# Substitutions in a nanobody against a Labedella DUF2795 protein

The target is a DUF2795 domain-containing protein from Labedella, and the sequence used may be just one domain of it. The site is a largely hydrophobic helical surface, bordered by loops and a few polar side chains.

Target sequence: MTGADDRETETTRYLDDIAVFARGIAFPAARSDLLLQAILAHATPRLIGELRSLPDSVFADADALRGALRDR

Starting nanobody: QVQLQESGGGLVQAGGSLRLSCAASGNTFSILATGWYRQAPGKEREFVASISRRGSTNYADSVKGRFTISRDNAKNTVYLQMNSLKPEDTAVYYCAVVTYNPGNPSGFDEYWGQGTQVTVSS

Computed backbone of the complex, before any changes:
Amino acid sequence: MTGADDRETETTRYLDDIAVFARGIAFPAARSDLLLQAILAHATPRLIGELRSLPDSVFADADALRGALRDR
Amino acid sequence: QVQLQESGGGLVQAGGSLRLSCAASGNTFSILATGWYRQAPGKEREFVASISRRGSTNYADSVKGRFTISRDNAKNTVYLQMNSLKPEDTAVYYCAVVTYNPGNPSGFDEYWGQGTQVTVSS
């Protein structure tokens, strides 16, 4: 794997991690609910950091959450 | 630092009710959210319910309509009212909190109670 391939693999894994995380969430969910569950599940620092950066709002479903995280 | 003490577990027949308590002490004003988790023998720990500092609640699908999380700020205590209990609810129930800590790489600390056993007999 080249350095570019390693970065593509890391990005793909991050997107997969988001999908797995969102699957375990009972929606609608506030940012604080997402942080609680991510922190206690020992999610990656990247995912926790991205959740921390989200607006303090309520996310209606997994698609809304994935969209907000992907636009980062 | 935050210390958590669970209570209210026990043995109950199916269809019965229990109320769990999670009393917090220490730096309780730093708590962002409180959650209840449970772990049955041979299974992974699973989310049950949560309540945020602002009072927003969330529930696992398996307990919606049967369990209610609430908070008494004067007592620094979070409750889990469990109604219509089923044998499948048998587990050790843990409360947990997350607090803001900018000194930690994640930005947060987590604290767990010791757990309280709930056993639902048929």
């Amino acid at each position: 794997m080249t350095g570019a391939d390693d970065r593509e693999t890391e990005t793909t894994r991050y997107l997969d991690d988001i999908a797995v995380f969102a699957r375990g969430i009972a929606f609608p969910a506030a940012r604080s609910d997402l942080l609680l569950q991510a922190i206690l599940a020992h999610a990656t620092p990247r995912l926790i950091g991205e959740l921390r950066s989200l607006p303090d709002s309520v996310f209606a479903d997994a698609d809304a959450l994935r969209g907000a995280l992907r636009d980062r | 630092q935050v210390q958590l003490q669970e209570s209210g577990g026990g043995l109950v027949q199916a269809g019965g009710s229990l109320r769990l308590s999670c009393a917090a002490s220490g730096n309780t004003f730093s708590i962002l959210a409180t959650g209840w988790y449970r772990q049955a023998p041979g299974k992974e720990r699973e989310f049950v319910a949560s309540i945020s500092r602002r009072g927003s609640t969330n529930y696992a699908d398996s307990v919606k309509g049967r369990f209610t999380i609430s908070r008494d700020n004067a007592k620094n205590t979070v409750y889990l009212q469990m109604n219509s209990l089923k044998p499948e609810d048998t587990a050790v129930y843990y409360c947990a909190v997350v607090t803001y800590n900018p000194g930690n790489p994640s930005g947060f600390d987590e604290y767990w109670g010791q757990g309280t056993q709930v056993t639902v007999s048929s």

Numbering runs sequentially along each chain and follows no antibody scheme. All structures and outcomes here are predicted by computation, and none is measured.

In the starting model, the nanobody's CDR3 covers target Leu35, Leu36, Ile39, Leu40 and Ile48 and reaches His42 and Arg52. CDR1 meets Leu36, CDR2 meets Ala26 and Asp33, and the framework rests against Gln37 and Leu40. Each candidate carries substitutions in the nanobody and is compared with the parent sequence, the best design up to that point.

## Ala96Thr

Ala96, at the base of CDR3, sits against target Leu40. With threonine here, the candidate ranks worse and is set aside. No reliable pose emerges, but a plausible reading is that the branched, partly polar side chain fits poorly beside a leucine already surrounded by nanobody residues.

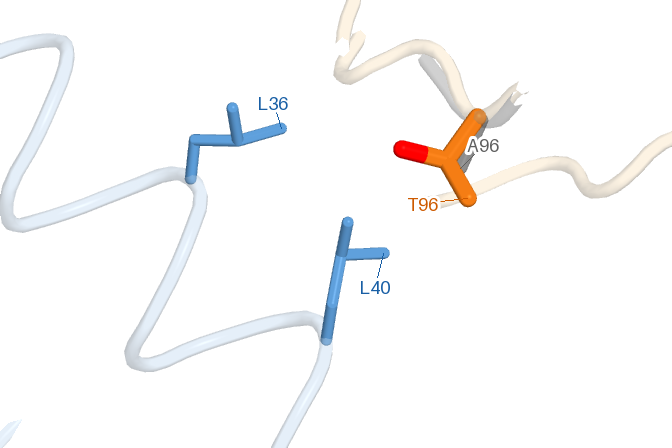
Ala96Thr laid onto the parent's pose, with the old side chain gray, the new one orange, and target Leu36 and Leu40 blue. These views use one predicted model apiece and draw its polar contacts as dashes; the discussion ignores those that don't recur across predictions.

## Ser56Asn and Phe108Tyr

Ser56 in CDR2 only grazes target Ala30 and Asp33, while Phe108 in CDR3 lies across Leu35, Ile39, Ile48 and Arg52. Together the substitutions are expected to help, and both enter the parent sequence. Asn56 settles against Ala30, and Tyr108 keeps just the two isoleucines. This candidate alone cannot tell us which change matters.

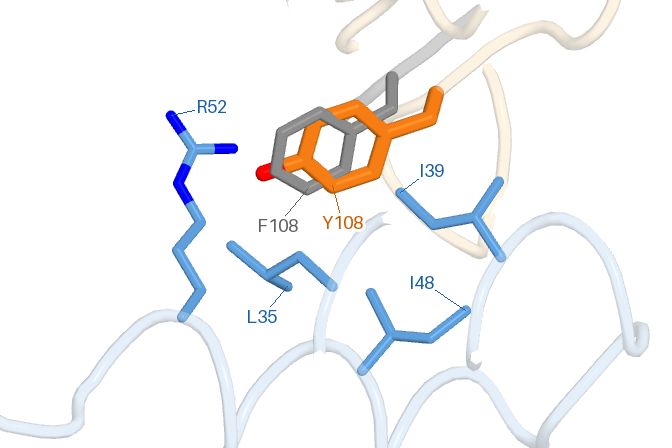
Phe108Tyr with target Leu35, Ile39, Ile48 and Arg52.

## Val98Gln

Val98 in CDR3 nestles among target Leu36, Ile39 and Leu40. Glutamine ranks far worse, so valine stays. The complex cannot be modelled with confidence, probably because a longer, polar side chain would have to bury its amide among groups that offer no hydrogen bonds.

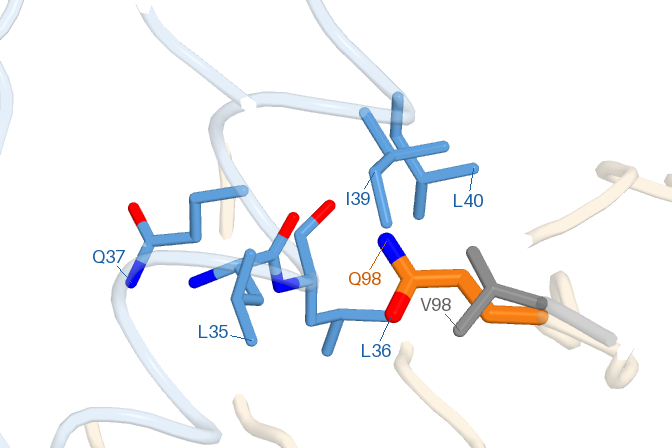
Val98Gln laid onto the parent's pose, with target Leu35, Leu36, Gln37, Ile39 and Leu40.

## Tyr108Trp

The nanobody's Tyr108 rests on target Ile39 and Ile48. Enlarging the ring to tryptophan is expected to hurt, and tyrosine is retained. The indole touches Leu35, Ile39 and Arg52 but gives up Ile48, which suggests that how the ring sits matters more than its area.

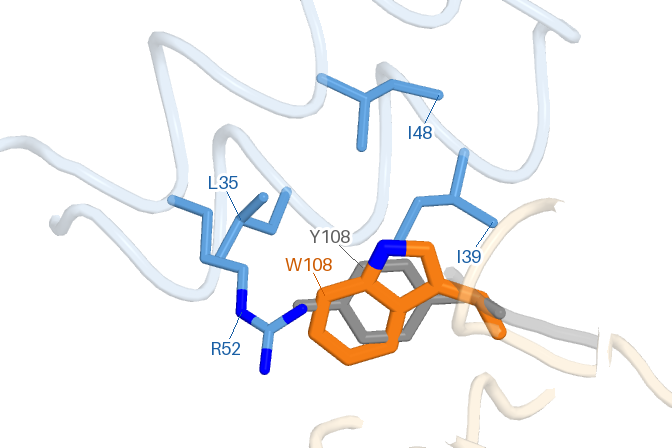
Tyr108Trp beside target Leu35, Ile39, Ile48 and Arg52.

## Ala33Leu and Thr57His

Ala33 in CDR1 contacts target Leu36, and Thr57 in CDR2 brushes Asp33. The pair ranks worse and is dropped.

Leu33 reaches Leu36, Gln37 and Leu40, His57 skims Ala26, and the pose shifts. Nanobody Leu32 now meets Leu36, and framework Arg45 gains a hydrogen bond to His42. In CDR2, Ser50 switches its hydrogen bond from Asp33 to Gln37, while Asn58 loses both its bond to the Pro28 backbone and its contact with Asp33. The bulkier leucine may push the nanobody out of register, though His57 could contribute.

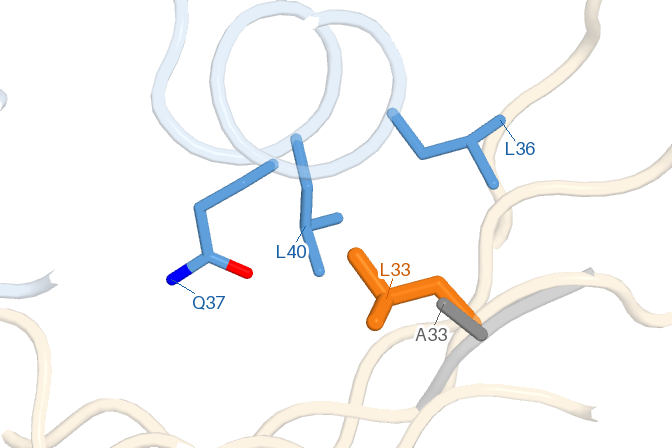
Ala33Leu with target Leu36, Gln37 and Leu40, the parent laid onto the candidate's pose.

## Ser50Ala

Ser50 in CDR2 uses its hydroxyl to hydrogen-bond to target Asp33. The alanine candidate ranks far worse, and serine is kept. There is no dependable pose to inspect, but the hydroxyl presumably matters either as a partner for the carboxylate or as support for the local CDR2 structure.

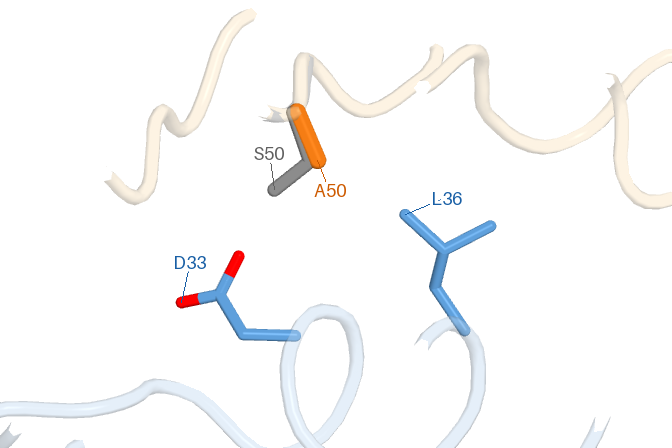
Ser50Ala laid onto the parent's pose, near target Asp33 and Leu36.

## Pro105Phe

Pro105 in CDR3 makes glancing contact with target Pro45. Phenylalanine is expected to hurt and is not adopted. Its ring does lie against Pro45, so the added contact does not explain the result. Proline's restraint on the loop backbone may be worth more than the extra packing.

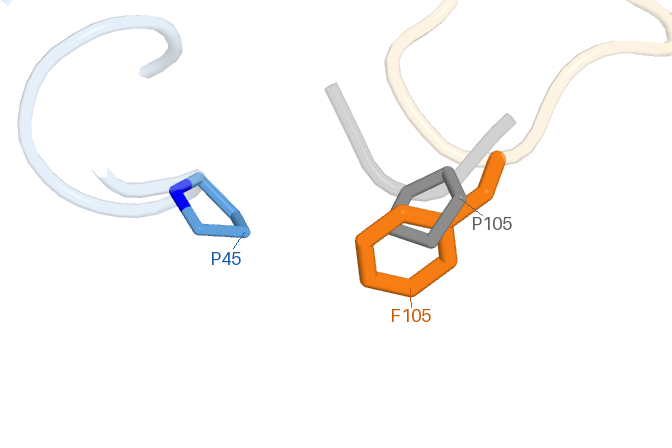
Pro105Phe next to target Pro45.

## Ser106Tyr

Ser106, next along CDR3, lies just within reach of target Pro45 and Ile48. Tyrosine ranks worse, leaving the parent sequence unchanged. The pose is uncertain, and one possibility is that this part of the loop has no room for a large ring.

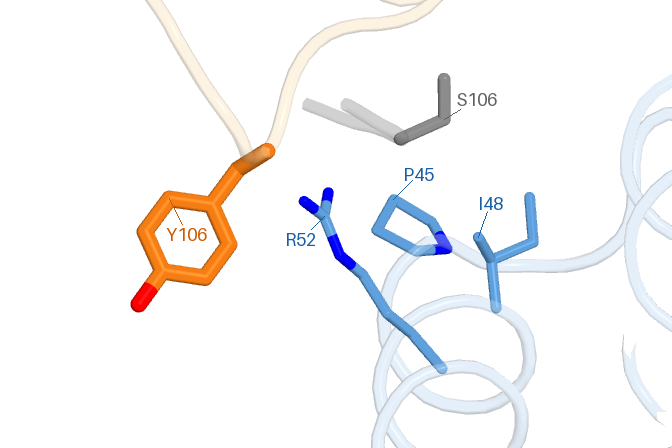
Ser106Tyr laid onto the parent's pose, with target Pro45, Ile48 and Arg52.

## Asn58Leu

Asn58 in CDR2 hydrogen-bonds to the target backbone at Ala26 and Pro28 and leans on Asp33. Putting leucine here is expected to hurt, so asparagine remains. No trustworthy pose results. Leucine is similar in size but has no amide, which points to the backbone hydrogen bonds as the likely loss.

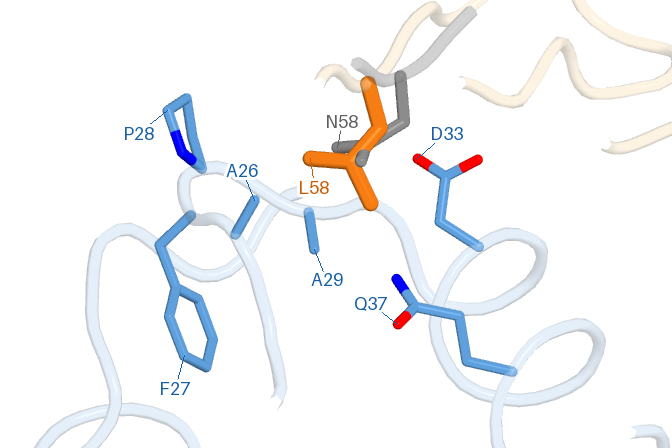
Asn58Leu with target Ala26 through Ala29, Asp33 and Gln37.

## Asn56Ser

Nanobody Asn56, which sits against target Ala30, reverts to its original serine. The candidate ranks about the same, and the parent sequence keeps asparagine. Serine again only grazes Ala30 and Asp33. Because this candidate differs from the start by Phe108Tyr alone, the earlier paired gain appears to come mainly from the tyrosine.

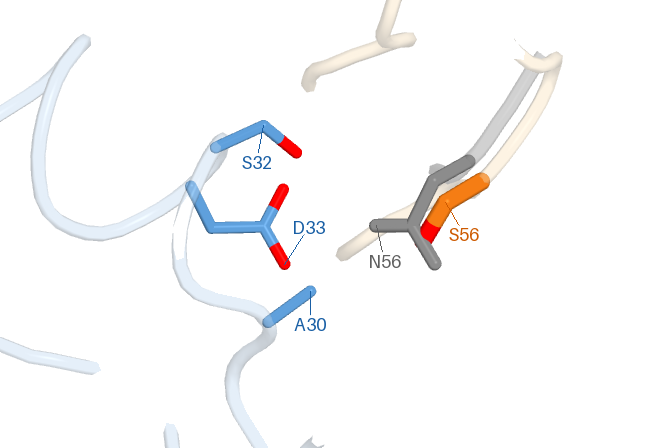
Asn56Ser near target Ala30, Ser32 and Asp33.

## Ala33His and Tyr108Phe

Nanobody Ala33 touches target Leu36, and Tyr108 covers Ile39 and Ile48. This combination ranks far worse and is discarded, with no convincing placement on the target. Restoring phenylalanine probably surrenders the earlier gain, and histidine may crowd Leu36, but their shares cannot be separated.

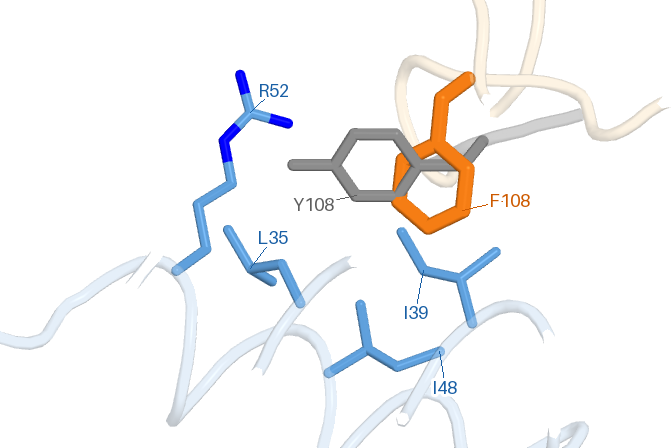
Tyr108Phe laid onto the parent's pose, with target Leu35, Ile39, Ile48 and Arg52.

## Glu110Trp

Glu110 in CDR3 lies against target Leu40 and His42 and hydrogen-bonds to the histidine. Tryptophan is expected to hurt badly, so glutamate stays. The prediction settles on no clear pose. An indole cannot accept hydrogen bonds as a carboxylate does, and its bulk may also be hard to fit beside Leu40.

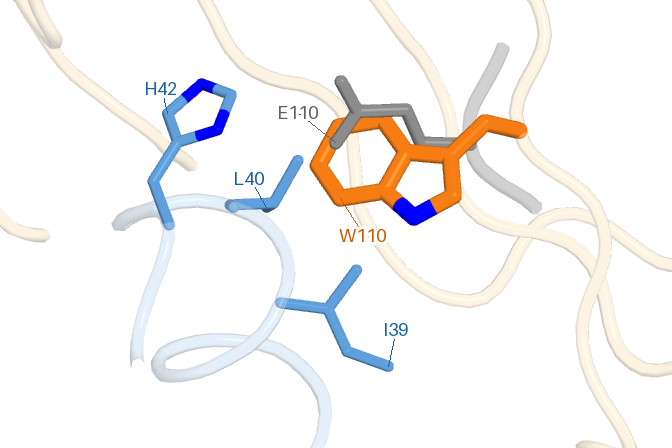
Glu110Trp with target Ile39, Leu40 and His42.

## Ala33Ser

Ala33, the CDR1 residue against target Leu36, gains a hydroxyl. The candidate ranks better and becomes the parent sequence. Ser33 touches the same leucine, so the contacts do not explain the gain. Serine is probably small enough to preserve the fit, in contrast to the leucine and histidine tried here in pairs.

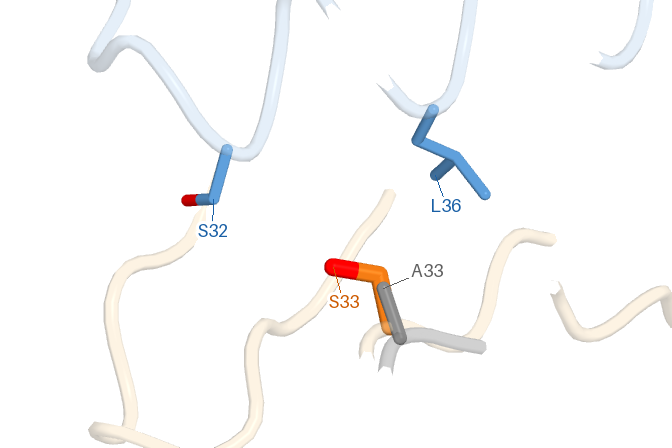
Ala33Ser beside target Ser32 and Leu36.

## Tyr59Met

Tyr59 in CDR2 has only marginal contact with target Ala26. Methionine is expected to help, and it is carried forward. Met59 is just as peripheral, and nanobody Ser50 loses its hydrogen bond to Asp33, so any benefit seems indirect, perhaps through the seating of CDR2. That bond is evidently dispensable here, which cautions against blaming the Ser50Ala result on it alone.

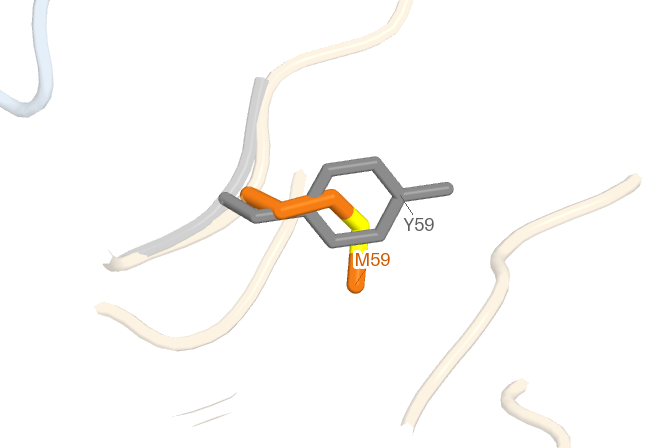
Tyr59Met, with no target residue close enough to be drawn.

## Asn58Trp

Nanobody Asn58 still bonds to the backbone of target Ala26 and Pro28 and touches Asp33. With tryptophan, the candidate ranks far worse and is not kept. Its pose is unresolved. Like leucine, tryptophan removes the amide, and its much greater bulk may account for the heavier penalty.

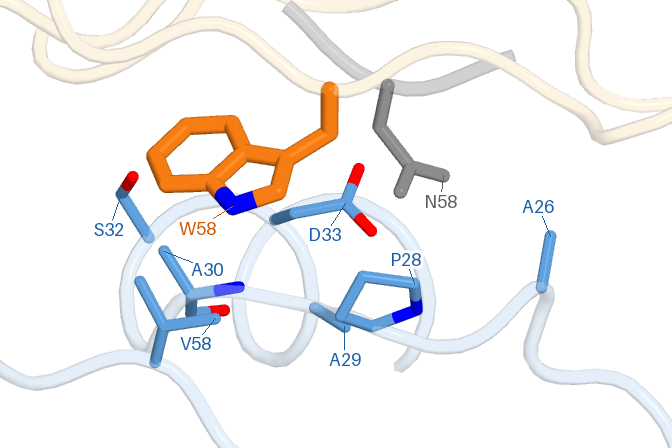
Asn58Trp among target residues including Ala26, Pro28, Ala30 and Asp33.

## Thr34Asp and Asn56Ala

Thr34 in CDR1 scarcely reaches target Leu36, while Asn56 in the current parent sequence hydrogen-bonds to Asp33. The two substitutions are expected to hurt a great deal, and neither is retained. Asp34 remains marginal, Ala56 has no consistent target contact, and nanobody Ser50 regains its bond to Asp33. The cost could lie in the lost amide, the new charge at position 34, or both.

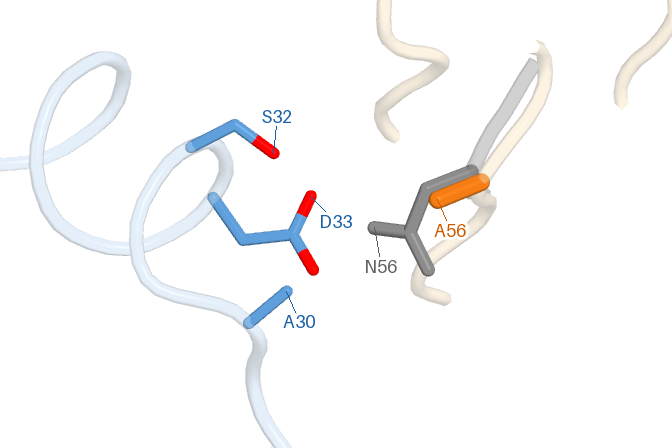
Asn56Ala with target Ala30, Ser32 and Asp33.

## Thr34Gln

Nanobody Thr34, with its faint contact to target Leu36, now changes alone. Glutamine ranks far worse, so threonine stays. The contact remains just as faint and offers no explanation. This position usually faces the core of a nanobody, where a long polar side chain could disturb the support for CDR1.

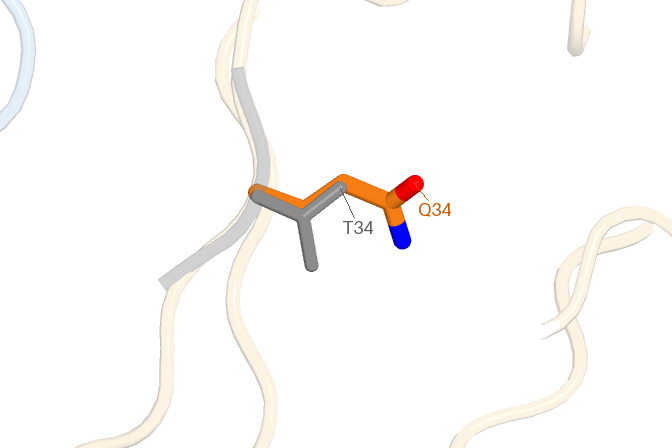
Thr34Gln, with no target residue near enough to appear.

## Ala96Gln

Ala96 presents its methyl group from CDR3 to target Leu40. Glutamine is expected to hurt severely, and the parent sequence stands. As with threonine, the nanobody cannot be placed reliably. Both results fit a tight, nonpolar space that tolerates little added size or polarity.

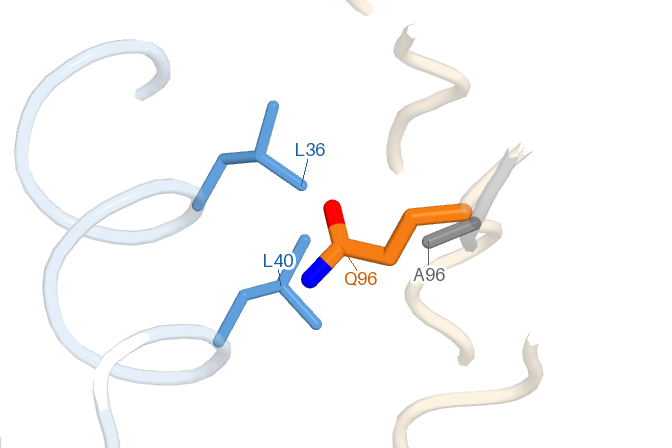
Ala96Gln laid onto the parent's pose, with target Leu36 and Leu40.

## Thr34Tyr

An aromatic ring replaces nanobody Thr34, at the fringe of target Leu36. The candidate ranks worse, and threonine is kept. Tyr34 also hardly touches the leucine, again suggesting an effect within the nanobody. Since tyrosine costs less than the smaller glutamine, size alone is unlikely to be the cause.

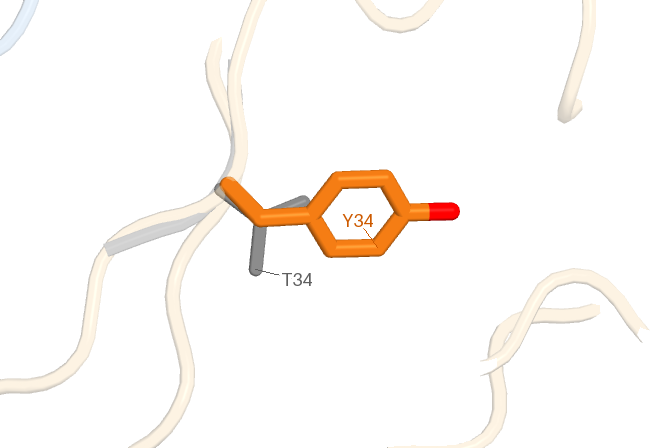
Thr34Tyr, with no target residue close enough to show.

## The design with Ala33Ser, Ser56Asn, Tyr59Met and Phe108Tyr

The best design overall is the one produced by Tyr59Met: QVQLQESGGGLVQAGGSLRLSCAASGNTFSILSTGWYRQAPGKEREFVASISRRGNTNMADSVKGRFTISRDNAKNTVYLQMNSLKPEDTAVYYCAVVTYNPGNPSGYDEYWGQGTQVTVSS

It ranks far better than the start, and its interface is predicted with confidence. Phe108Tyr, Ala33Ser and Tyr59Met each have support as improvements, whereas Ser56Asn is roughly neutral in the background where it is isolated.

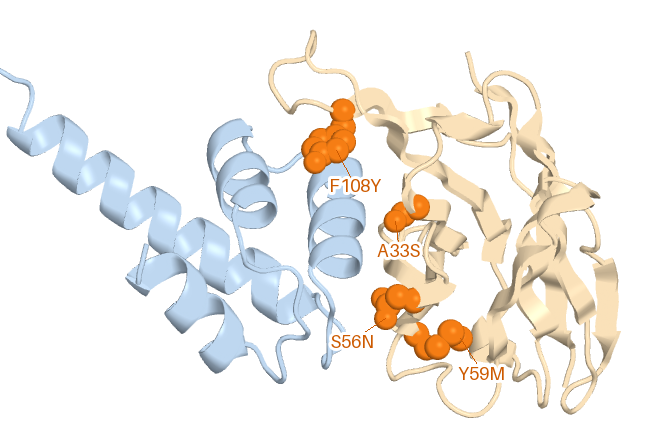
The whole final complex, with the target pale blue, the nanobody pale orange and the side chains that differ from the start as orange spheres.

## What this target wants from a binder

The predictions favor a close, mostly nonpolar fit around target Leu36, Ile39 and Leu40. Nanobody Val98 touches all three, while Tyr37, Ala96, Glu110 and Trp112 surround Leu40, and Phe47 covers neighboring Gln37. Compact side chains do best at the center: alanine at 96, valine at 98 and serine at 33. Over target Ile39 and Ile48, tyrosine at 108 is preferred to phenylalanine or tryptophan.

Around that patch, the models favor specific polar partners. Nanobody Asn58 bonds to the backbone of target Ala26 and Pro28, Asn56 to Asp33, Glu110 to His42, and the Ser106 backbone to Arg52. Ser50 is worth keeping even though its bond to Asp33 is absent from the final model. Thr34 and Met59 are also preferred, for reasons their slight contacts do not reveal.

The changes to avoid, on these predictions, are glutamine against the central leucines, hydrophobic replacements for the hydrogen-bonding side chains at 58 and 110, and aromatic rings in place of Pro105 or Ser106. A larger side chain can touch more of this target and still leave the design ranking worse.